Substitutions in a minibinder against UPF0102 protein LP43_1881

Target, UPF0102 protein LP43_1881 from Gammaproteobacteria: MFAKEKGQQIEKQVAKHLQKQGMRLITRNYHCRGGEIDLIMQDRETLVFIEVRYRQSARFGSALESVNKTKQSRIIHTAEHYLQQSRDGYQACRFDVVAVSPAKTGYQFDWVKNAFQSAY

Starting minibinder, 63 residues: MEENLSEEDRKKYQRGLAILAIRFGFQNPLTPEALRELYKRDPKRFFRYKKEFRKFLRFFFGQ

This is the structural model for those sequences.
């Protein structure tokens, strides 16, 4: 399963976890030229772009800070593309990171809201 | 401003504001207070934001 840490199984588990927290799934694996977003979800009036990161153990913290500037830029670019193609209106947007690690049963999730934004 | 728009145009306006916010590192359209703080901290970014916001308004309201 190592080649699939960010595979569809893990992304589905994150989406289910966030849905239990009241978010609505809009789409998974959104692509454009130059980037990809793992999950696009809605939290009330806020459109949320989500990067899913797998780590082997929760003890190796700070994995959420490992989304480097190049990847952040590609996610931001893809989010702009999504908004340009959408027909819906949103009052706010944010970028979250969810780190996923094994637990005794299933997975543990470390959800960092507002994890990054454009440095411009 | 947005109260005078059709529902479709209002959504389009909101999407445009969201794109501008994303480009300039904000989650929401900026308040006047937040704009003043941006000017103090990063005048180049403030000036570019004002330019793009004016272009957005001209394009959106047809001038």
């Amino acid at each position: 399963m190592f080649a699939k840490e960010k595979g569809q199984q893990i992304e589905k588990q994150v989406a289910k976890h966030l849905q239990k927290q009241g978010m609505r799934l809009i789409t998974r694996n959104y692509h454009c030229r130059g980037g990809e977003i793992d999950l696009i979800m809605q939290d009330r009036e806020t459109l949320v772009f989500i990067e899913v990161r797998y780590r082997q153990s929760a003890r190796f913290g700070s994995a959420l800070e490992s989304v480097n500037k190049t990847k952040q830029s590609r996610i931001i670019h893809t989010a702009e593309h999504y908004l340009q193609q959408s027909r819906d209106g949103y009052q706010a947007c944010r970028f979250d990171v969810v780190a996923v690690s094994p637990a005794k049963t299933g997975y543990q999730f470390d959800w960092v809201k507002n994890a990054f934004q454009s440095a411009y | 401003m947005e109260e005078n728009l059709s529902e479709e145009d209002r959504k389009k306006y909101q999407r445009g504001l969201a794109i501008l916010a994303i480009r300039f590192g904000f989650q929401n359209p900026l308040t006047p207070e937040a704009l003043r703080e941006l000017y103090k901290r990063d005048p180049k970014r403030f000036f570019r934001y004002k330019k793009e916001f004016r272009k957005f308004l001209r394009f959106f309201f047809g001038q």

The site on the target comprised a helix bearing E80, L83 and Q84, the following loop from S86 to A92, a strand from C93 to F95, and the C-terminal stretch from N114 to Y120. In the binder's first helix, K11 and R15 faced the loop, A18, I19, I22 and R23 lay against the target helix, and I22 also reached the strand. Binder Q27, in a loop, met the strand as well, while binder F24 and the third-helix residues R45 and R48 touched target Y120.

All structures and outcomes here came from prediction, and none was measured in a laboratory. Each variant was compared with the best design up to that point, called the parent sequence, and every substitution was in the binder.

1. Following K11R and Q27E, the binder was predicted to bind much less tightly. In the parent sequence, K11 rested on target D88 and G89, while Q27 lay against target R94 and hydrogen-bonded to target N114 and the C93 backbone. The variant could not be placed reliably on the target, so neither substitution could be singled out.

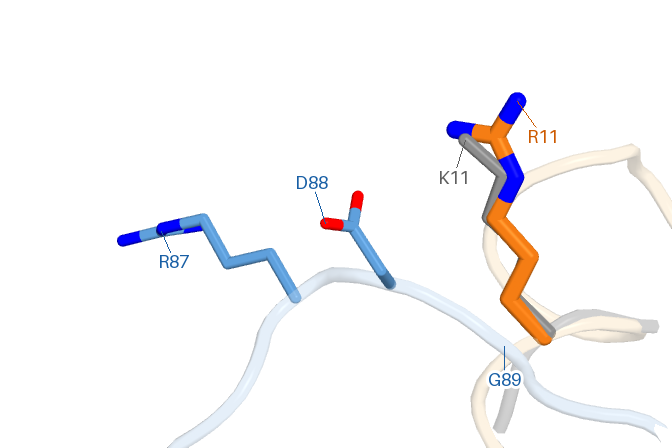
K11R beside target R87, D88 and G89, with the old side chain in gray, the new one in orange and target residues in blue. Here and below, any dashes link polar atoms that lie close in one sampled model; the description keeps to bonds found in a majority of the models.

2. With R48D in place, the binder was expected to bind better. Arginine at this third-helix position had only leaned on target Y120, whereas aspartate kept the contact and added a hydrogen bond. A short carboxylate is a good acceptor for a tyrosine hydroxyl, which may explain the gain. R48D was carried forward.

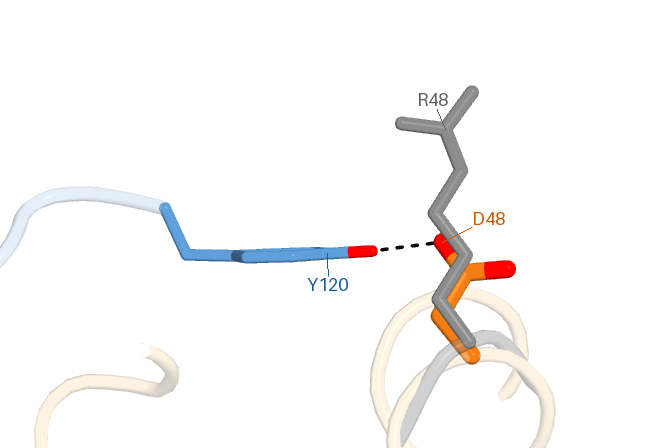
R48D beside target Y120.

3. R15H together with N28H greatly worsened computed binding. R15 had hydrogen-bonded to the backbone of target S86, R87 and D88, while binder loop residue N28 only grazed target Q91 and A92. No dependable complex emerged for the variant. Histidine may be too short to replace arginine along the target loop, although the two substitutions were not separated.

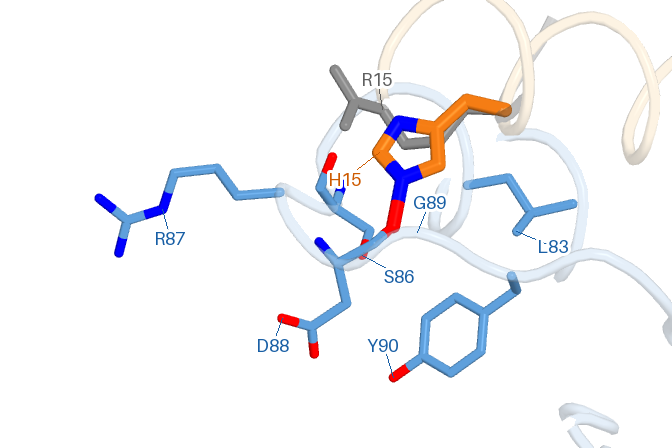
R15H with target L83 and the loop from S86 to Y90.

4. D48L, compared with the parent sequence, was predicted to reduce affinity sharply. Leucine still touched target Y120, but its side chain could not hydrogen-bond to it. Elsewhere, binder Q27 lost its backbone bond to target C93 and its contact with target R94. Nonpolar contact at position 48 appeared to be a poor replacement for the aspartate's polar one.

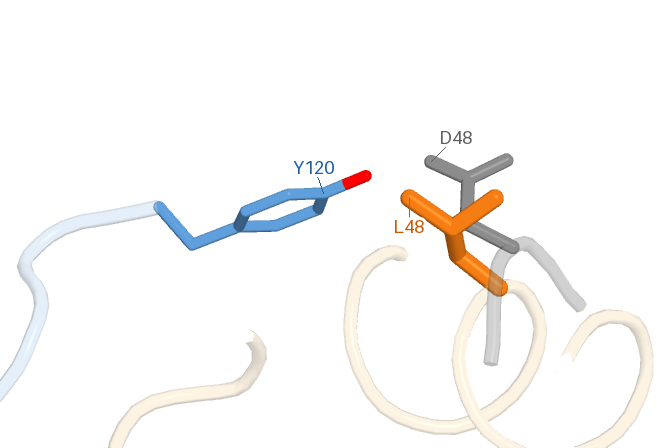
D48L beside target Y120.

5. With R23N and F24M, modelled binding weakened greatly. R23 had formed a salt bridge with target E80 and a backbone hydrogen bond to target S118, and F24 had rested against target Y120. The variant's placement was uncertain. Asparagine lacks arginine's charge and reach, and methionine has no aromatic ring, so either change could have contributed.

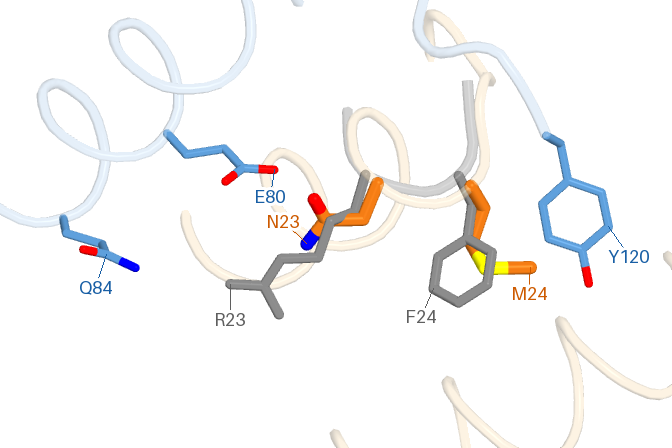
R23N and F24M with target E80, Q84 and Y120.

6. With R15K, the predicted association deteriorated. Arginine had bonded to the backbone of target S86, R87 and D88; lysine shifted onto target L83 and Q84 and bonded to the backbone of Q84 and S86. Since the positive charge remained, the loop probably favored arginine's broad guanidinium group, which can donate hydrogen bonds along a run of carbonyls.

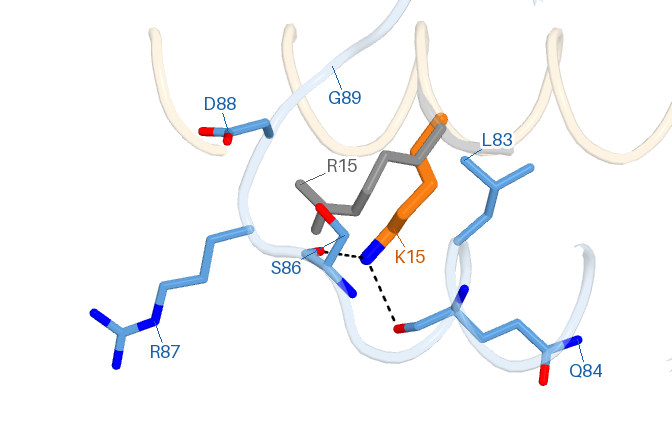
R15K with target L83, Q84 and the loop from S86 to G89.

7. Following R15V and R45I, the binder was predicted to bind far less tightly. V15 touched only target L83, giving up the loop hydrogen bonds. I45 stayed against target Y120 but lacked the bond that R45 made to the target A119 backbone in the parent sequence. Binder K11, A18 and Q27 also lost interactions with target D88, L83 and C93, respectively. Variant 6 made position 15 a likely contributor.

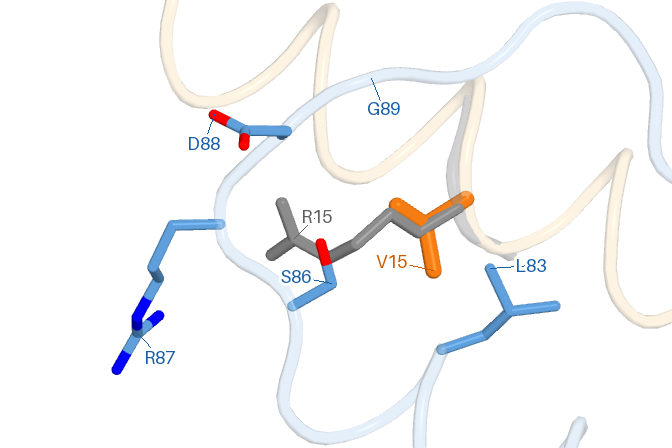
R15V with target L83 and the loop from S86 to G89.

8. With K11Y and Q27L in place, the binder was expected to bind much worse. Tyrosine removed a positive charge beside target D88, and leucine removed the amide from a residue that had hydrogen-bonded to target N114. Either loss might have mattered, but the predicted arrangement was too uncertain to reveal new contacts.

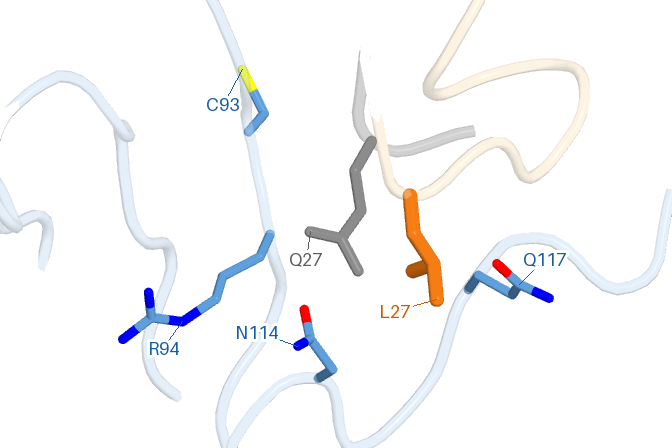
Q27L with target C93, R94, N114 and Q117.

9. The single substitution I19Q greatly worsened computed binding. I19 had nestled against E80 and L83 on the target helix, and with glutamine there the binder found no well-defined position. A polar amide presumably suited neither the leucine nor the aliphatic part of the glutamate, suggesting that this patch needed a hydrophobic partner.

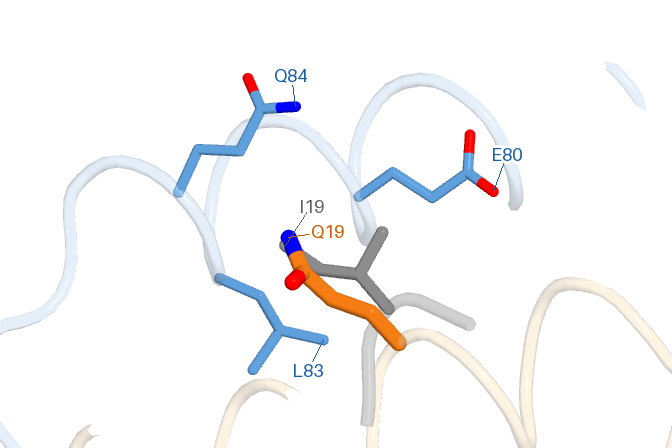
I19Q with target E80, L83 and Q84.

10. Q27E alone was predicted to roughly preserve the affinity of the parent sequence. Glutamate kept the backbone-to-backbone hydrogen bond with target C93 and the contact with target R94, but no longer engaged target N114, which therefore looked dispensable. This pointed to K11R, or the pairing, as the problem in variant 1, although that variant lacked R48D. Q27E was not retained.

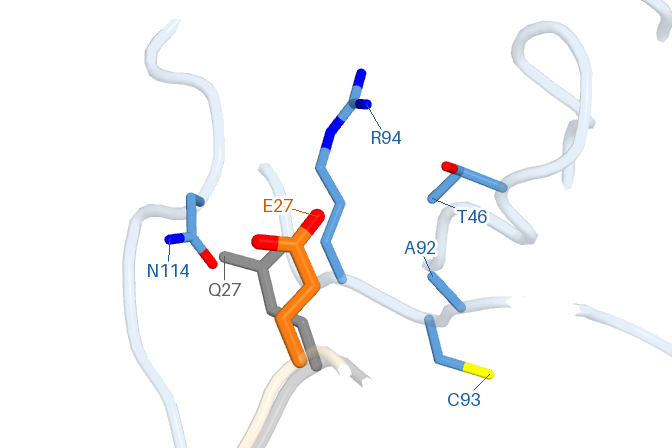
Q27E with target T46, A92, C93, R94 and N114.

11. With R45L, modelled binding held about steady. Leucine maintained contact with target Y120 and gave up the hydrogen bond to the target A119 backbone, while binder R15 gained one to the target L83 backbone. An aliphatic surface beside the tyrosine seemed sufficient at position 45. The parent sequence was kept.

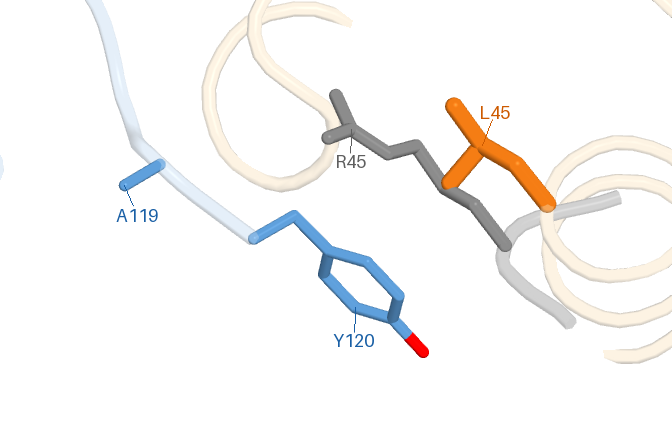
R45L beside target A119 and Y120.

12. With I19L, the predicted association deteriorated. Leucine still met target E80 and L83 and also reached Q84, and binder I22 gained contact with target E80. However, binder Q27 lost its hydrogen bonds to target C93 and N114 and its contact with R94. Hydrophobicity alone was apparently insufficient, and isoleucine's shape may have seated the helix so that the following loop could reach the target strand.

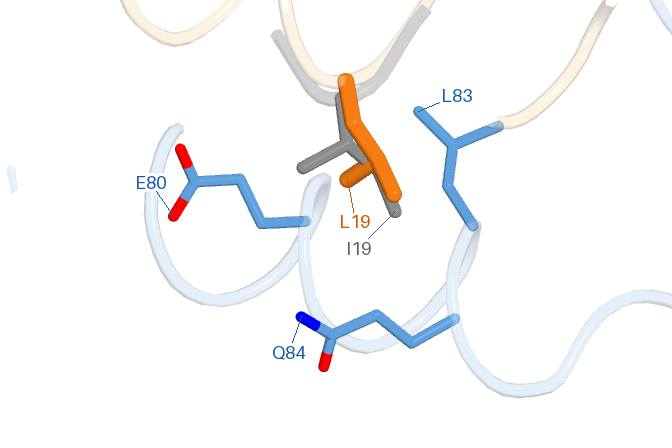
I19L with target E80, L83 and Q84.

13. Following K44E and D48T, the binder was predicted to bind much less tightly. Position 44 lost its marginal contact with target Y120, and T48 touched the tyrosine without hydrogen-bonding to it. Binder Q27 lost its backbone bond to target C93 and its contact with R94, and binder R45 lost its bond to target A119. The pattern resembled that of D48L, though a contribution from K44E could not be excluded.

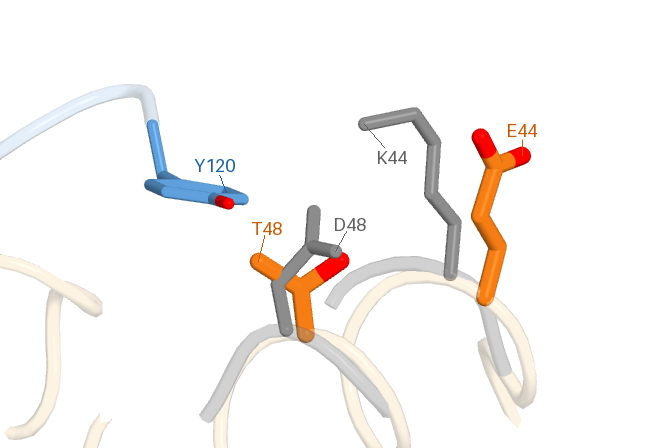
D48T and K44E beside target Y120.

14. With F24Y and Q27L in place, the binder was expected to bind far worse. Y24 lay against target Y120 as phenylalanine had, but L27 made no lasting contact with the target, forfeiting the interactions with C93, R94 and N114. Both variants containing Q27L had fared badly, consistent with a preference for a polar residue there, but neither isolated it.

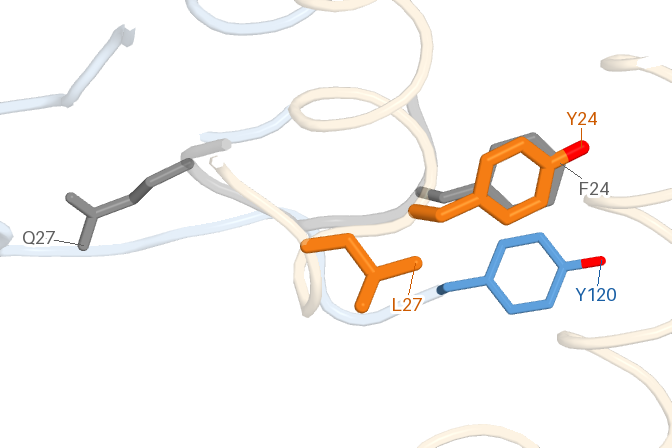
Q27L and F24Y with target Y120, the old binder superimposed on the new pose.

15. The single substitution A34E improved computed binding. Neither alanine nor glutamate at this second-helix position made sustained contact with the target. Elsewhere, binder R15 gained a hydrogen bond to the target L83 backbone, and binder I22 gained contacts with target A79 and E80. The effect was presumably indirect, perhaps through the seating of the first helix. A34E was carried forward.

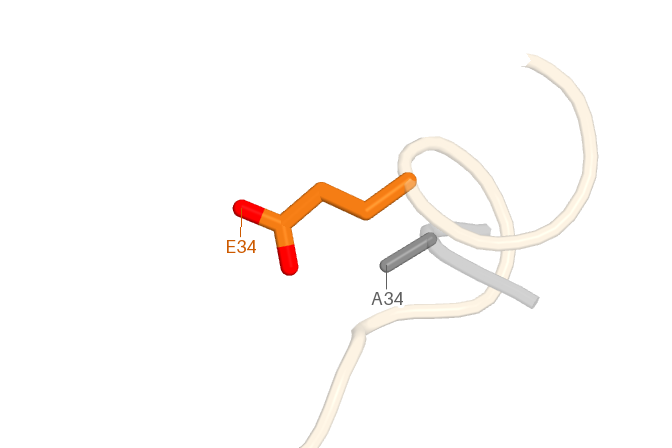
A34E, with no target residue near enough to be shown.

16. K11R with F24L, compared with the parent sequence, was predicted to reduce affinity sharply. R11 still met target D88 and G89, and L24 still met target Y120. However, binder Q14 parted from target G89, and binder I22 from target A79 and E80. Either the bulkier charged group at 11 or the missing ring at 24 might have shifted the first helix.

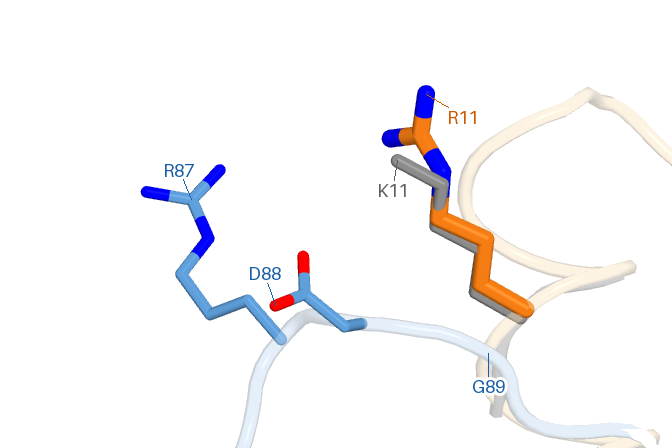
K11R beside target R87, D88 and G89.

17. With K50V and F53L, modelled binding improved. Both positions lay in the third helix and had no persistent target contact before or after. Binder Q14 and Q27 lost packing against target G89 and C93, respectively, so the contacts did not explain the gain. Both substitutions were carried forward, their separate effects unknown.

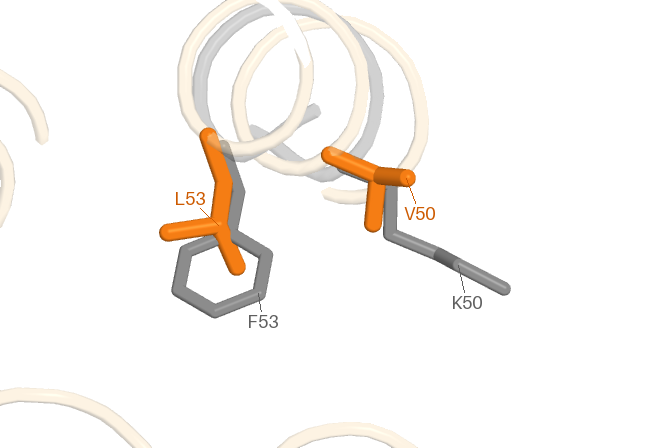
K50V and F53L, with no target residue near enough to be shown.

18. With N28R and P29A, the predicted association improved. In this binder loop, R28 rested on target A92 as asparagine had, and A29 gave up proline's glancing contact with target Q91. Binder Q14 regained its contact with target G89. Removing proline may have let the loop relax, but neither substitution could be credited alone. Both were carried forward.

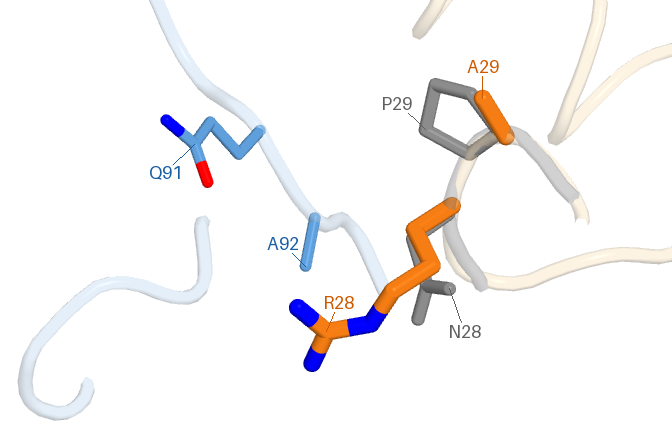
N28R and P29A beside target Q91 and A92.

19. Following K11H, the binder was predicted to bind about as tightly as the parent sequence. Histidine stayed against target D88 and G89 and exchanged lysine's salt bridge with D88 for a hydrogen bond to the target R87 backbone. One polar interaction may have offset the other. K11H was not retained.

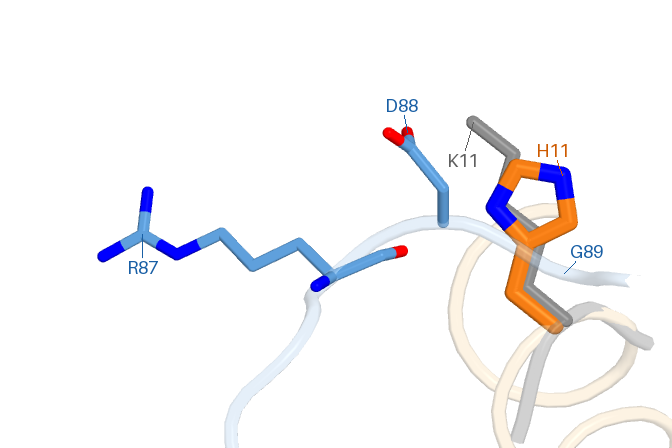
K11H beside target R87, D88 and G89.

The best design overall was variant 18, which carried N28R, P29A, A34E, R48D, K50V and F53L. It was predicted to bind far better than the starting design, and its interface was modelled with confidence.

Final sequence: MEENLSEEDRKKYQRGLAILAIRFGFQRALTPEELRELYKRDPKRFFDYVKELRKFLRFFFGQ

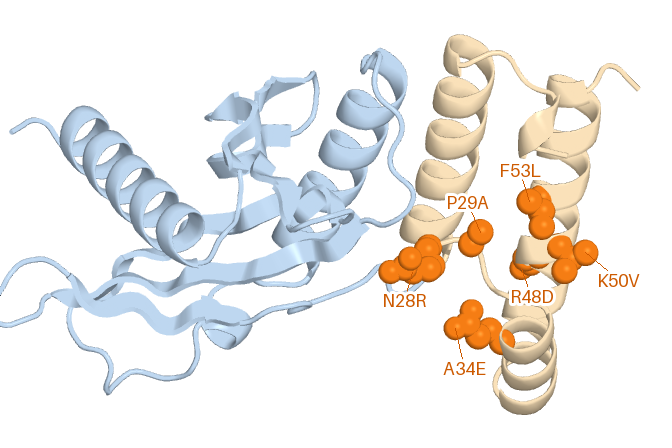
The final complex, with the target in pale blue, the binder in pale orange and side chains that differ from the start as orange spheres.

The predictions favored a binder that engaged the target's helix, loop, strand and terminal tyrosine together. The clearest preferences were arginine at binder position 15 to bond to the loop backbone, isoleucine at 19 against target E80 and L83, and aspartate at 48 to hydrogen-bond to target Y120. Glutamine or glutamate at 27 supported the backbone bond to target C93, whose loss repeatedly accompanied weaker predicted binding. The best design also kept hydrophobic I22 between the target helix and strand, R23 paired with target E80, and F24 against target Y120, although none was varied alone.

Binder position 11 accepted lysine or histidine, position 45 accepted arginine or leucine, and some predicted gains came from the rim of the interface or outside it. The predictions disfavored lysine at 15, glutamine or even leucine at 19, and leucine at 48. On the weaker evidence of paired substitutions, they also argued against arginine at 11, short side chains at 15, leucine at 27, and replacement of R23 or F24.